# Fitting a minibinder to phosphoglycolate phosphatase

A proline, its ring locked into the backbone, shares a loop with a leucine and a valine on our target, phosphoglycolate phosphatase from Thermodesulfobacteriota. A 92-residue minibinder starts out against this loop. All structures and binding effects here are computed, not measured.

Target: MEARGVLKLLVFDCDGVLFDSREANRAYYNAICEAMGRPPLSEEELEVVHMQTAENSVRYLFRNQPELIDKALEFQKSLNYEKFIHLMKPEPGLEELVKSIRPPVKTAISTNRTTTMGRLLEIFNYEPFFDLVVTALVSPKPKPHPEALKMILDHFRVTPKEVLYVGDTEVDYKLTKALNVPLVAFKNPNLEADFHVKSFYELQNLIKETFLLRGV

Starting binder: MSDEEELNRELFDRVVRTFNNLGKILEFLPEEDEEEFERRVEEFREKYDDNEDIDESEYPKEYHKFALELFAEFKERYEKYVKEQGEEGDDQ

This is the structural model for those sequences.
Amino acid sequence: MEARGVLKLLVFDCDGVLFDSREANRAYYNAICEAMGRPPLSEEELEVVHMQTAENSVRYLFRNQPELIDKALEFQKSLNYEKFIHLMKPEPGLEELVKSIRPPVKTAISTNRTTTMGRLLEIFNYEPFFDLVVTALVSPKPKPHPEALKMILDHFRVTPKEVLYVGDTEVDYKLTKALNVPLVAFKNPNLEADFHVKSFYELQNLIKETFLLRGV
Amino acid sequence: MSDEEELNRELFDRVVRTFNNLGKILEFLPEEDEEEFERRVEEFREKYDDNEDIDESEYPKEYHKFALELFAEFKERYEKYVKEQGEEGDDQ
């Protein structure tokens, strides 16, 4: 059986994929560290939290002070990530990628962001690059619950084999595994995935070499 | 496709269109209104997680109905806020 097929839909996570959130995450978790009385993140700690869920990141940062974990998690609930959105950096090559696969390939965002996704797209003029944007407010349940991705596939009337999901965390792995959607791990070599890329330029090449783009 | 599948897709499409405009509304409201919006969504989700009798096939419909009602409430707050701004600036 040939591993290649027709690609019809590219679904993107936002954080760690569309935008480099490293400096936003540094500031966010440093606020938590300060509130709990521990030193700011080292570069090694930043690399770990950059690749993990928000809850697992807090548990990691306080692994040597486990009595503080519940208090840190409670403080995290009160901390608005929106205050750090200005530190987000767009990943290079999105426009070139989208232009290279359109018109036959549709694009969507699937994100656990809530109210800030629209603002982020507006700041960077990214609205034209996406045919559908599904936030955690729009989704019945947040990722890794598969319902939103299932509805995205239904919206575009595609099968899992016709889709690539571009993500960077275990949340994306669980989500895509539940629906048998191929996962592209973005800038995360340790994430179990069908493909690994370090940039949108590599993703563009991967798509050209691996899939058929019918209708162009 | 079944009638139920088409209805779920239609509701999803309404929620997507409605909520993609949410940021514009919340931008003009005080920060505590955005915090309230997020809290009420989380409370609704927790209520469903605690209820063992909820059929998972019904959860998307119930969530989407809730979300549309919540959006309508905050849209009304926005419309009132915009009207009050006009009234404060209308010093005749």
């Amino acid at each position: 059986m040939e591993a290649r097929g027709v690609l019809k839909l590219l679904v993107f996570d936002c954080d760690g994929v569309l935008f480099d959130s490293r400096e936003a995450n540094r500031a966010y978790y440093n606020a938590i560290c300060e509130a709990m009385g521990r030193p700011p993140l080292s570069e090694e700690e930043l690399e770990v939290v950059h690749m993990q869920t928000a809850e697992n990141s807090v548990r990691y940062l306080f692994r040597n002070q486990p009595e503080l974990i519940d208090k840190a998690l409670e403080f995290q609930k009160s901390l608005n990530y929106e205050k750090f959105i200005h530190l987000m950096k767009p990943e290079p090559g999105l426009e070139e990628l989208v232009k290279s696969i359109r018109p036959p390939v549709k694009t969507a965002i699937s994100t656990n962001r809530t109210t800030t996704m629209g603002r982020l797209l507006e700041i960077f003029n990214y609205e034209p690059f996406f045919d559908l944007v599904v936030t955690a407010l729009v989704s019945p349940k947040p990722k890794p619950h598969p319902e939103a991705l299932k509805m995205i596939l239904d919206h575009f009337r595609v099968t899992p084999k016709e889709v690539l999901y571009v993500g960077d965390t275990e949340v994306d792995y669980k989500l895509t595994k539940a629906l048998n959607v191929p996962l592209v791990a973005f800038k995360n070599p340790n994430l179990e995935a069908d493909f690994h890329v370090k940039s949108f330029y590599e993703l563009q090449n991967l798509i050209k070499e691996t899939f058929l783009l019918r209708g162009v | 496709m079944s009638d139920e599948e088409e209805l779920n897709r239609e509701l999803f499409d309404r929620v997507v269109r409605t909520f993609n405009n949410l940021g514009k509304i919340l931008e003009f409201l005080p920060e505590e209104d955005e915090e309230e919006f997020e809290r009420r969504v989380e409370e609704f989700r927790e209520k469903y997680d605690d209820n063992e009798d909820i059929d998972e096939s019904e959860y998307p419909k119930e969530y989407h109905k809730f979300a549309l009602e919540l959006f309508a409430e905050f849209k009304e707050r926005y419309e009132k806020y915009v009207k009050e701004q006009g009234e404060e600036g209308d010093d005749q």

The proline is the target's Pro140, and its companions are Leu137 and Val138. Mutations always refer to the binder, and each candidate is compared with the parent sequence, the best design so far.

## 1. F12L, F19L, Y59N, Y63W

Binder Phe12 and Phe19 pack against target Val138, while Tyr59 and Tyr63 hydrogen-bond to that loop's backbone. With all four mutations, would the complex be more or less stable?

Far less stable, by prediction, so the parent stays. No reliable pose emerges. Changing so much aromatic packing probably unseats the binder, though no single mutation can be blamed.

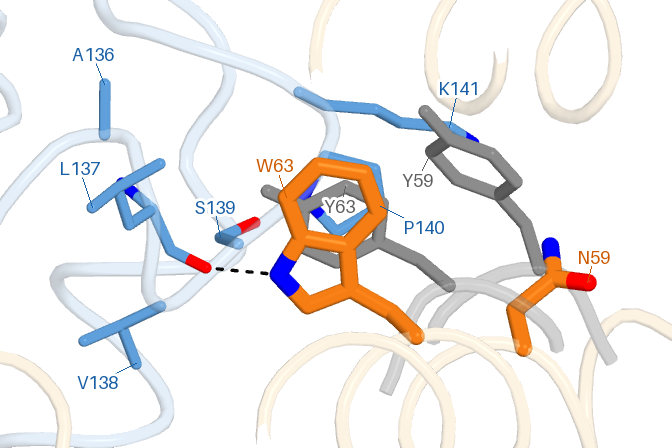
Y63W and Y59N beside target Leu137 to Lys141, with old side chains gray, new ones orange and target residues blue. Here and below, any dashes link polar atoms that lie close in one sampled model; the discussion ignores those that don't recur across predictions.

## 2. D13A, E38L

Binder Asp13 hydrogen-bonds to target His155, and Glu38 to target Thr114 and Thr115. Suppose someone claims that D13A with E38L makes a better binder. Do you agree?

The prediction agrees, and this becomes the parent. Ala13 only grazes His155, Leu38 packs against Thr114, and binder Arg9 gains a salt bridge to target Asp154. Threonine's methyl group may welcome leucine, but the mutations share the credit.

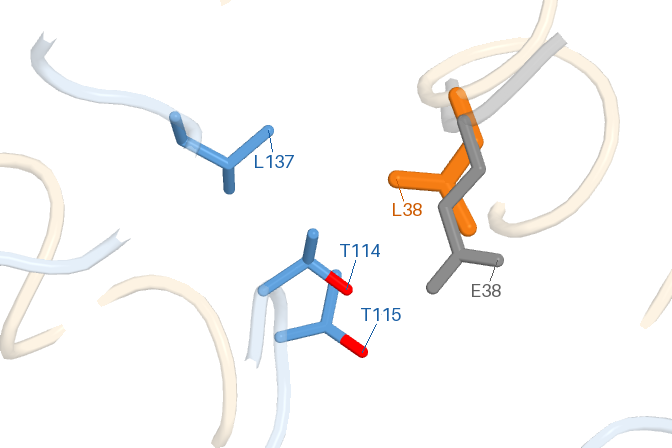
E38L near target Thr114, Thr115 and Leu137.

## 3. M1Y, R9Y, F12L, Y59W

Binder Met1 has no steady partner, Arg9 pairs with target Asp154, Phe12 lies among target Leu132, Val134, Val138, Met151 and His155, and Tyr59 rests on Pro140. Are these mutations bad news for binding?

Yes, predicted binding is far worse, and they are dropped. Tyr1 reaches target Arg157 and Trp59 still meets Pro140, but Tyr9 cannot form the salt bridge and Leu12 keeps only Met151. Those losses plausibly dominate.

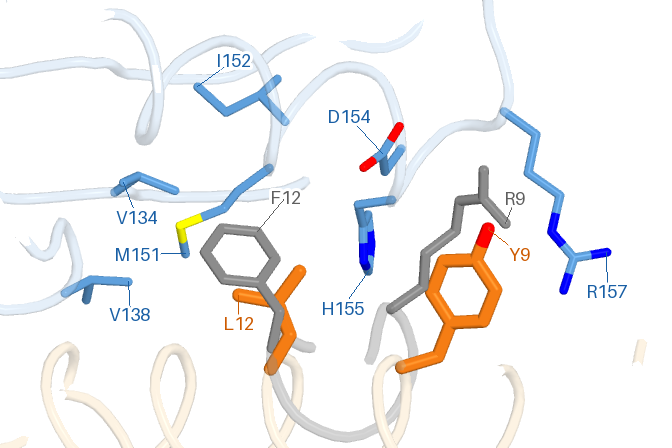
F12L and R9Y near target Val138, Met151, Asp154 and His155.

## 4. L26V, D49E

Binder Leu26 brushes target Thr115, and Asp49 forms a salt bridge with target Lys141. Would L26V with D49E steady the complex or loosen it?

The modelled complex is more stable, giving a new parent. Both positions keep their contacts, so these do not explain the gain. New salt bridges elsewhere, from binder Glu27 and Glu34 to target Arg119 and Lys83 respectively, may contribute.

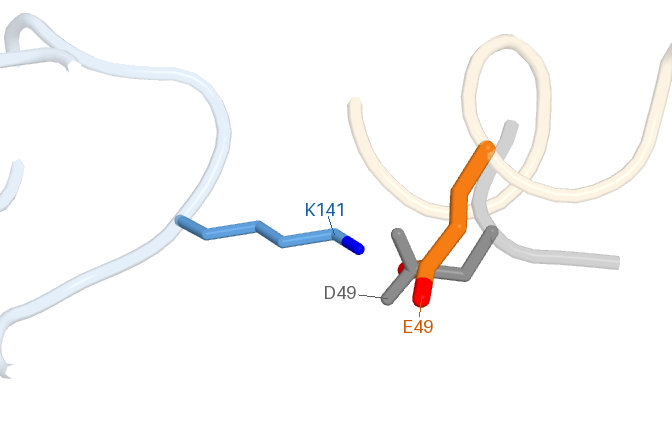
D49E beside target Lys141.

## 5. R45K, E49S

Binder Arg45 hydrogen-bonds to the backbone of target Ala136, Leu137 and Ser139, while Glu49 pairs with Lys141. Would you agree that R45K with E49S improves binding?

Predicted binding is about equal, so the parent stands. Lys45 keeps the bonds to Ala136 and Ser139, and Ser49 loses the salt bridge. Binder Lys24 gains one with target Glu122, perhaps compensating.

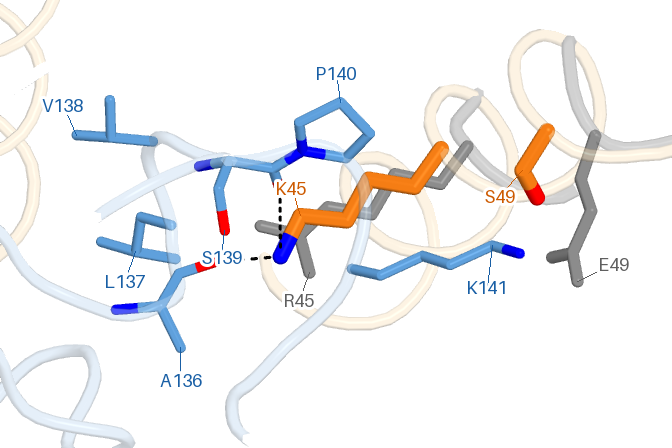
R45K and E49S along target Ala136 to Lys141.

## 6. V15I, E27S, R45K, D90L

Binder Val15 packs on target Val138, Glu27 pairs with target Arg119, Arg45 bonds to the loop backbone, and Asp90 has no lasting contact. Does this set hurt binding?

No, it is predicted to help, and all four carry forward. Ile15 hardly reaches Val138, Lys45 holds Ala136 and Ser139, and Leu90 stays free. Ser27 packs on target Thr115 and makes a backbone hydrogen bond with Arg119, while the Lys24 bridge to target Glu122 appears again. A better fit around Thr115 is one possible reason.

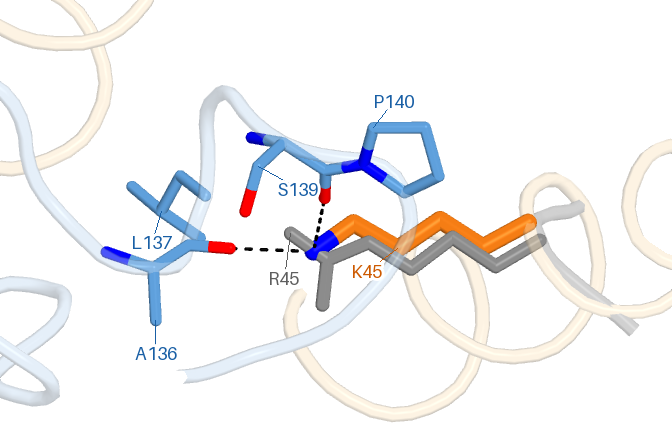
R45K near target Ala136, Ser139 and Pro140, with the old binder laid onto the new pose.

## 7. E6S, V16Y

Binder Glu6 pairs with target Arg157, and Val16 nestles against target Leu132 and Val138. What would E6S with V16Y do to the complex's stability?

It is computed to fall sharply, so the parent remains. Ser6 loses its partner. Tyr16 touches more of the target, but binder Phe12 loses Leu132 and Val138, and Arg9 loses its bridge to Asp154. The bulky ring may crowd its neighbour out.

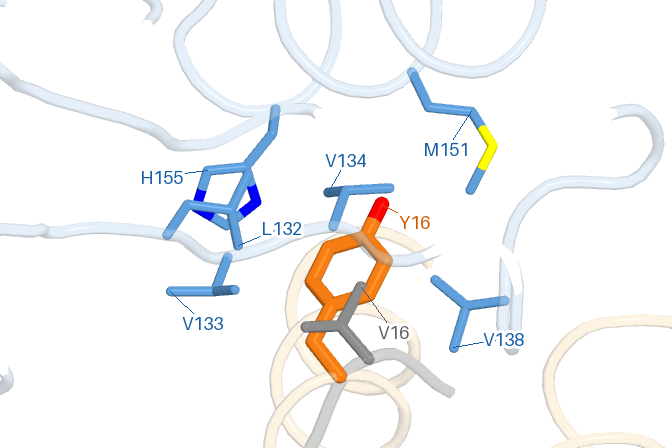
V16Y among target Leu132, Val134, Val138 and Met151.

## 8. E31N, E49S

Binder Glu31 lies against target Lys77, and Glu49 now rests on Pro140. Is it fair to call the E31N, E49S candidate a better binder?

No, it is predicted to be far worse and is set aside. It has no dependable pose to inspect. E49S was tolerated in an earlier pairing, so suspicion leans toward removing the negative charge beside Lys77, although the parent has since changed.

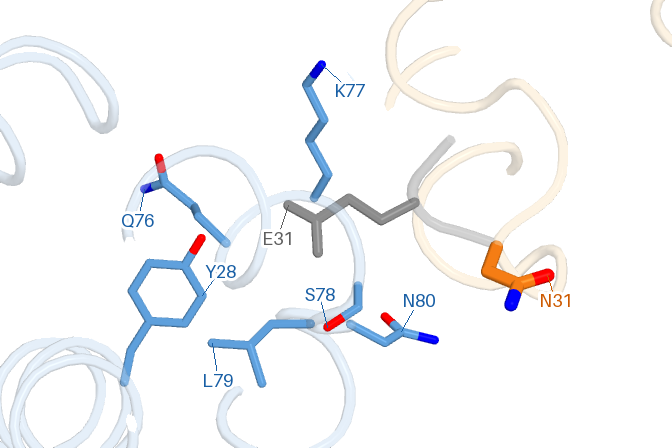
E31N near target Gln76, Lys77 and Asn80, with the candidate laid onto the parent's pose.

## 9. E34K, D91K

Binder Glu34 hydrogen-bonds to target Thr115, while Asp91 has no steady contact. Do these charge reversals spell trouble?

Predicted binding hardly moves, and the parent is kept. Lys34 loses the hydrogen bond but still packs on Thr115, and Lys91 stays free. Packing may suffice here.

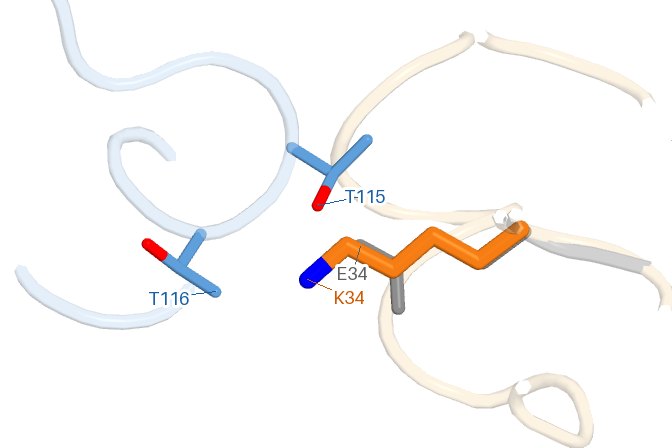
E34K beside target Thr115 and Thr116.

## 10. F19H, E49A

Binder Phe19 packs on target Leu137, and Glu49 on Pro140. Would F19H with E49A give a more or less stable complex?

Much less stable in the model, so neither is retained. His19 touches Leu137 and Val138, while Ala49 loses contact. A polar ring probably suits these greasy side chains poorly, though its effect is not isolated.

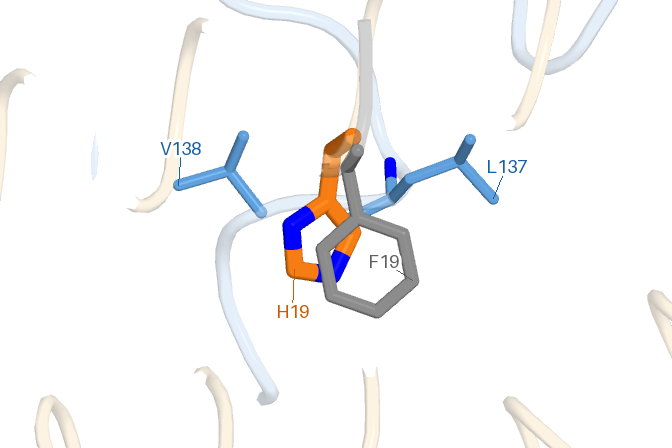
F19H against target Leu137 and Val138.

## 11. F28V, I54F

Binder Phe28 leans on target Arg119, and loop residue Ile54 has no regular partner. Would you back a claim that F28V with I54F binds better?

The prediction shows about a tie, leaving the parent in place. Neither new residue holds the target, suggesting that the ring's contact with Arg119 is dispensable.

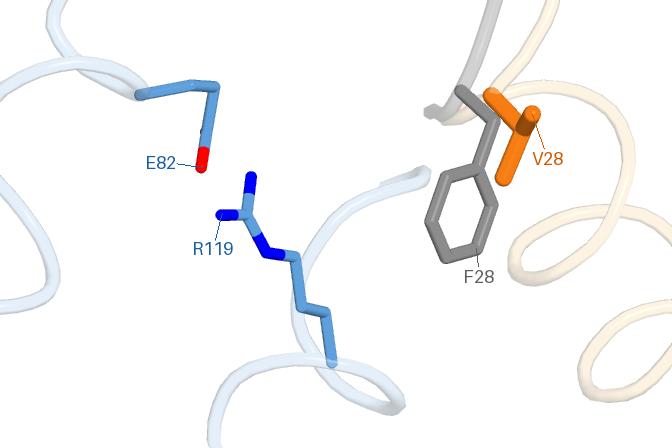
F28V near target Glu82 and Arg119.

## 12. D53N, K65A

Neither Asp53, in a binder loop, nor Lys65, in its third helix, steadily touches the target. Is removing their charges bad news?

It is predicted to be neither good nor bad, and the parent continues. The replacements also stay clear of the target, which probably explains the indifference.

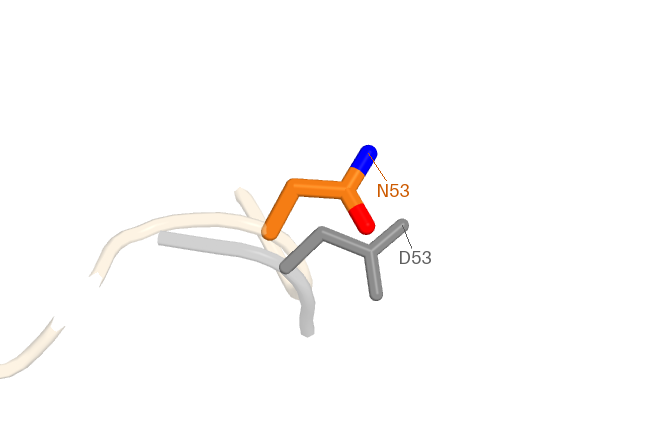
D53N, with no target residue close enough to draw.

## 13. R9Y, F12E, G23A, K24Y

Binder Arg9 pairs with target Asp154, Phe12 covers the patch around Val138 and Met151, Gly23 skims Thr115 and Leu137, and Lys24 pairs with Glu122. How would these mutations change stability?

The predicted drop is large, and the candidate is discarded. Ala23 packs on Thr115 and Tyr24 hydrogen-bonds to Glu122, but both salt bridges vanish. Glu12 keeps only Met151 and brings a negative charge near Asp154, a likely double penalty.

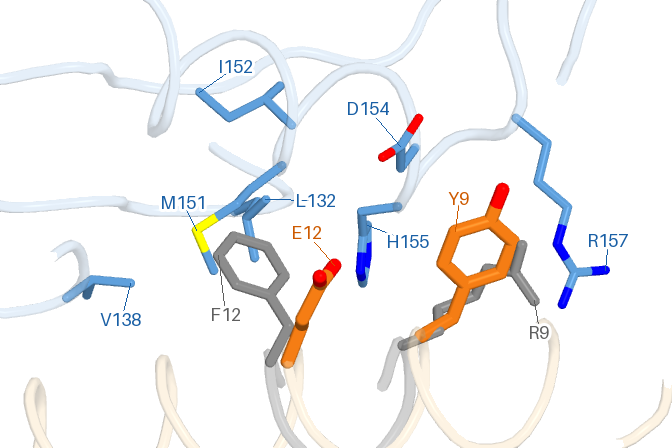
F12E and R9Y near target Met151, Asp154 and Arg157.

## 14. M1I, E49R

Binder Met1 has no steady contact, and Glu49 touches target Pro140. Do you agree that M1I with E49R is an improvement?

Modelled binding is about equal, so the parent is unchanged. Ile1 stays free, and Arg49 only brushes Pro140 and Lys141. Position 49 seems loosely engaged in this parent.

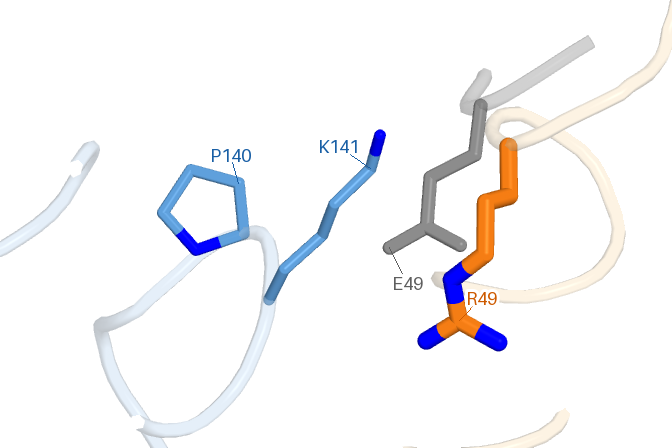
E49R near target Pro140 and Lys141.

## 15. I25M, I54F

Binder Ile25, in the first helix, and Ile54 both lack stable target contacts. Would I25M with I54F harm binding?

No real change is predicted, and the parent stays. Neither replacement engages the target, so there is probably little to gain or lose.

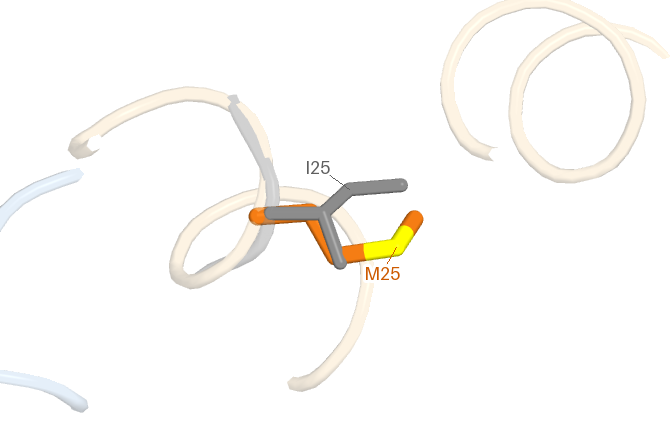
I25M, with no target residue within drawing range.

## What this target wants

The best design is candidate 6, carrying D13A, V15I, L26V, E27S, E38L, R45K, D49E and D90L. It has a confidently modelled interface and is predicted to bind far better than the start.

Final binder: MSDEEELNRELFARIVRTFNNLGKIVSFLPEEDEEEFLRRVEEFKEKYEDNEDIDESEYPKEYHKFALELFAEFKERYEKYVKEQGEEGLDQ

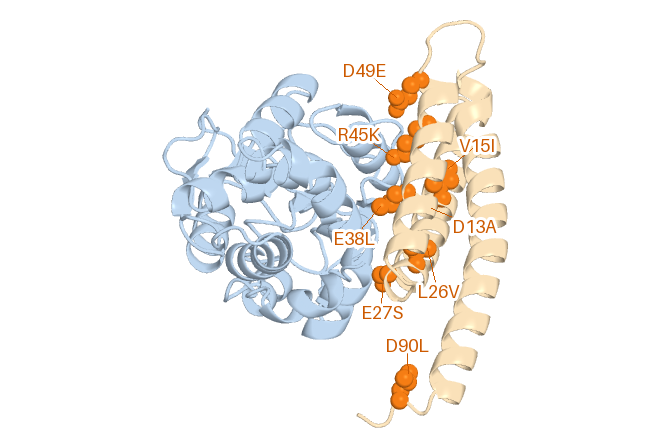
The final complex, target pale blue and binder pale orange, with side chains changed from the start as orange spheres.

The predictions favor a hydrophobic centre: binder Phe12 and a compact Val16 against target Leu132 and Val138, with Phe19 on Leu137. Along that loop, binder Tyr59 packs on Pro140, while Tyr63 and a lysine or arginine at 45 hydrogen-bond to the backbone. Binder Val26, Ser27 and Leu38 fit around target Thr114 and Thr115.

At the rim they favor complementary charges: binder Glu6 with target Arg157, Arg9 with Asp154, and probably Glu31 near Lys77. Binder positions 28 and 34 appear more forgiving.

Since mutations always came in groups, these assignments are inferences. Still, the predictions argue against shrinking or charging Phe12, replacing Arg9 with tyrosine, putting a bulky ring at 16, or making position 19 polar.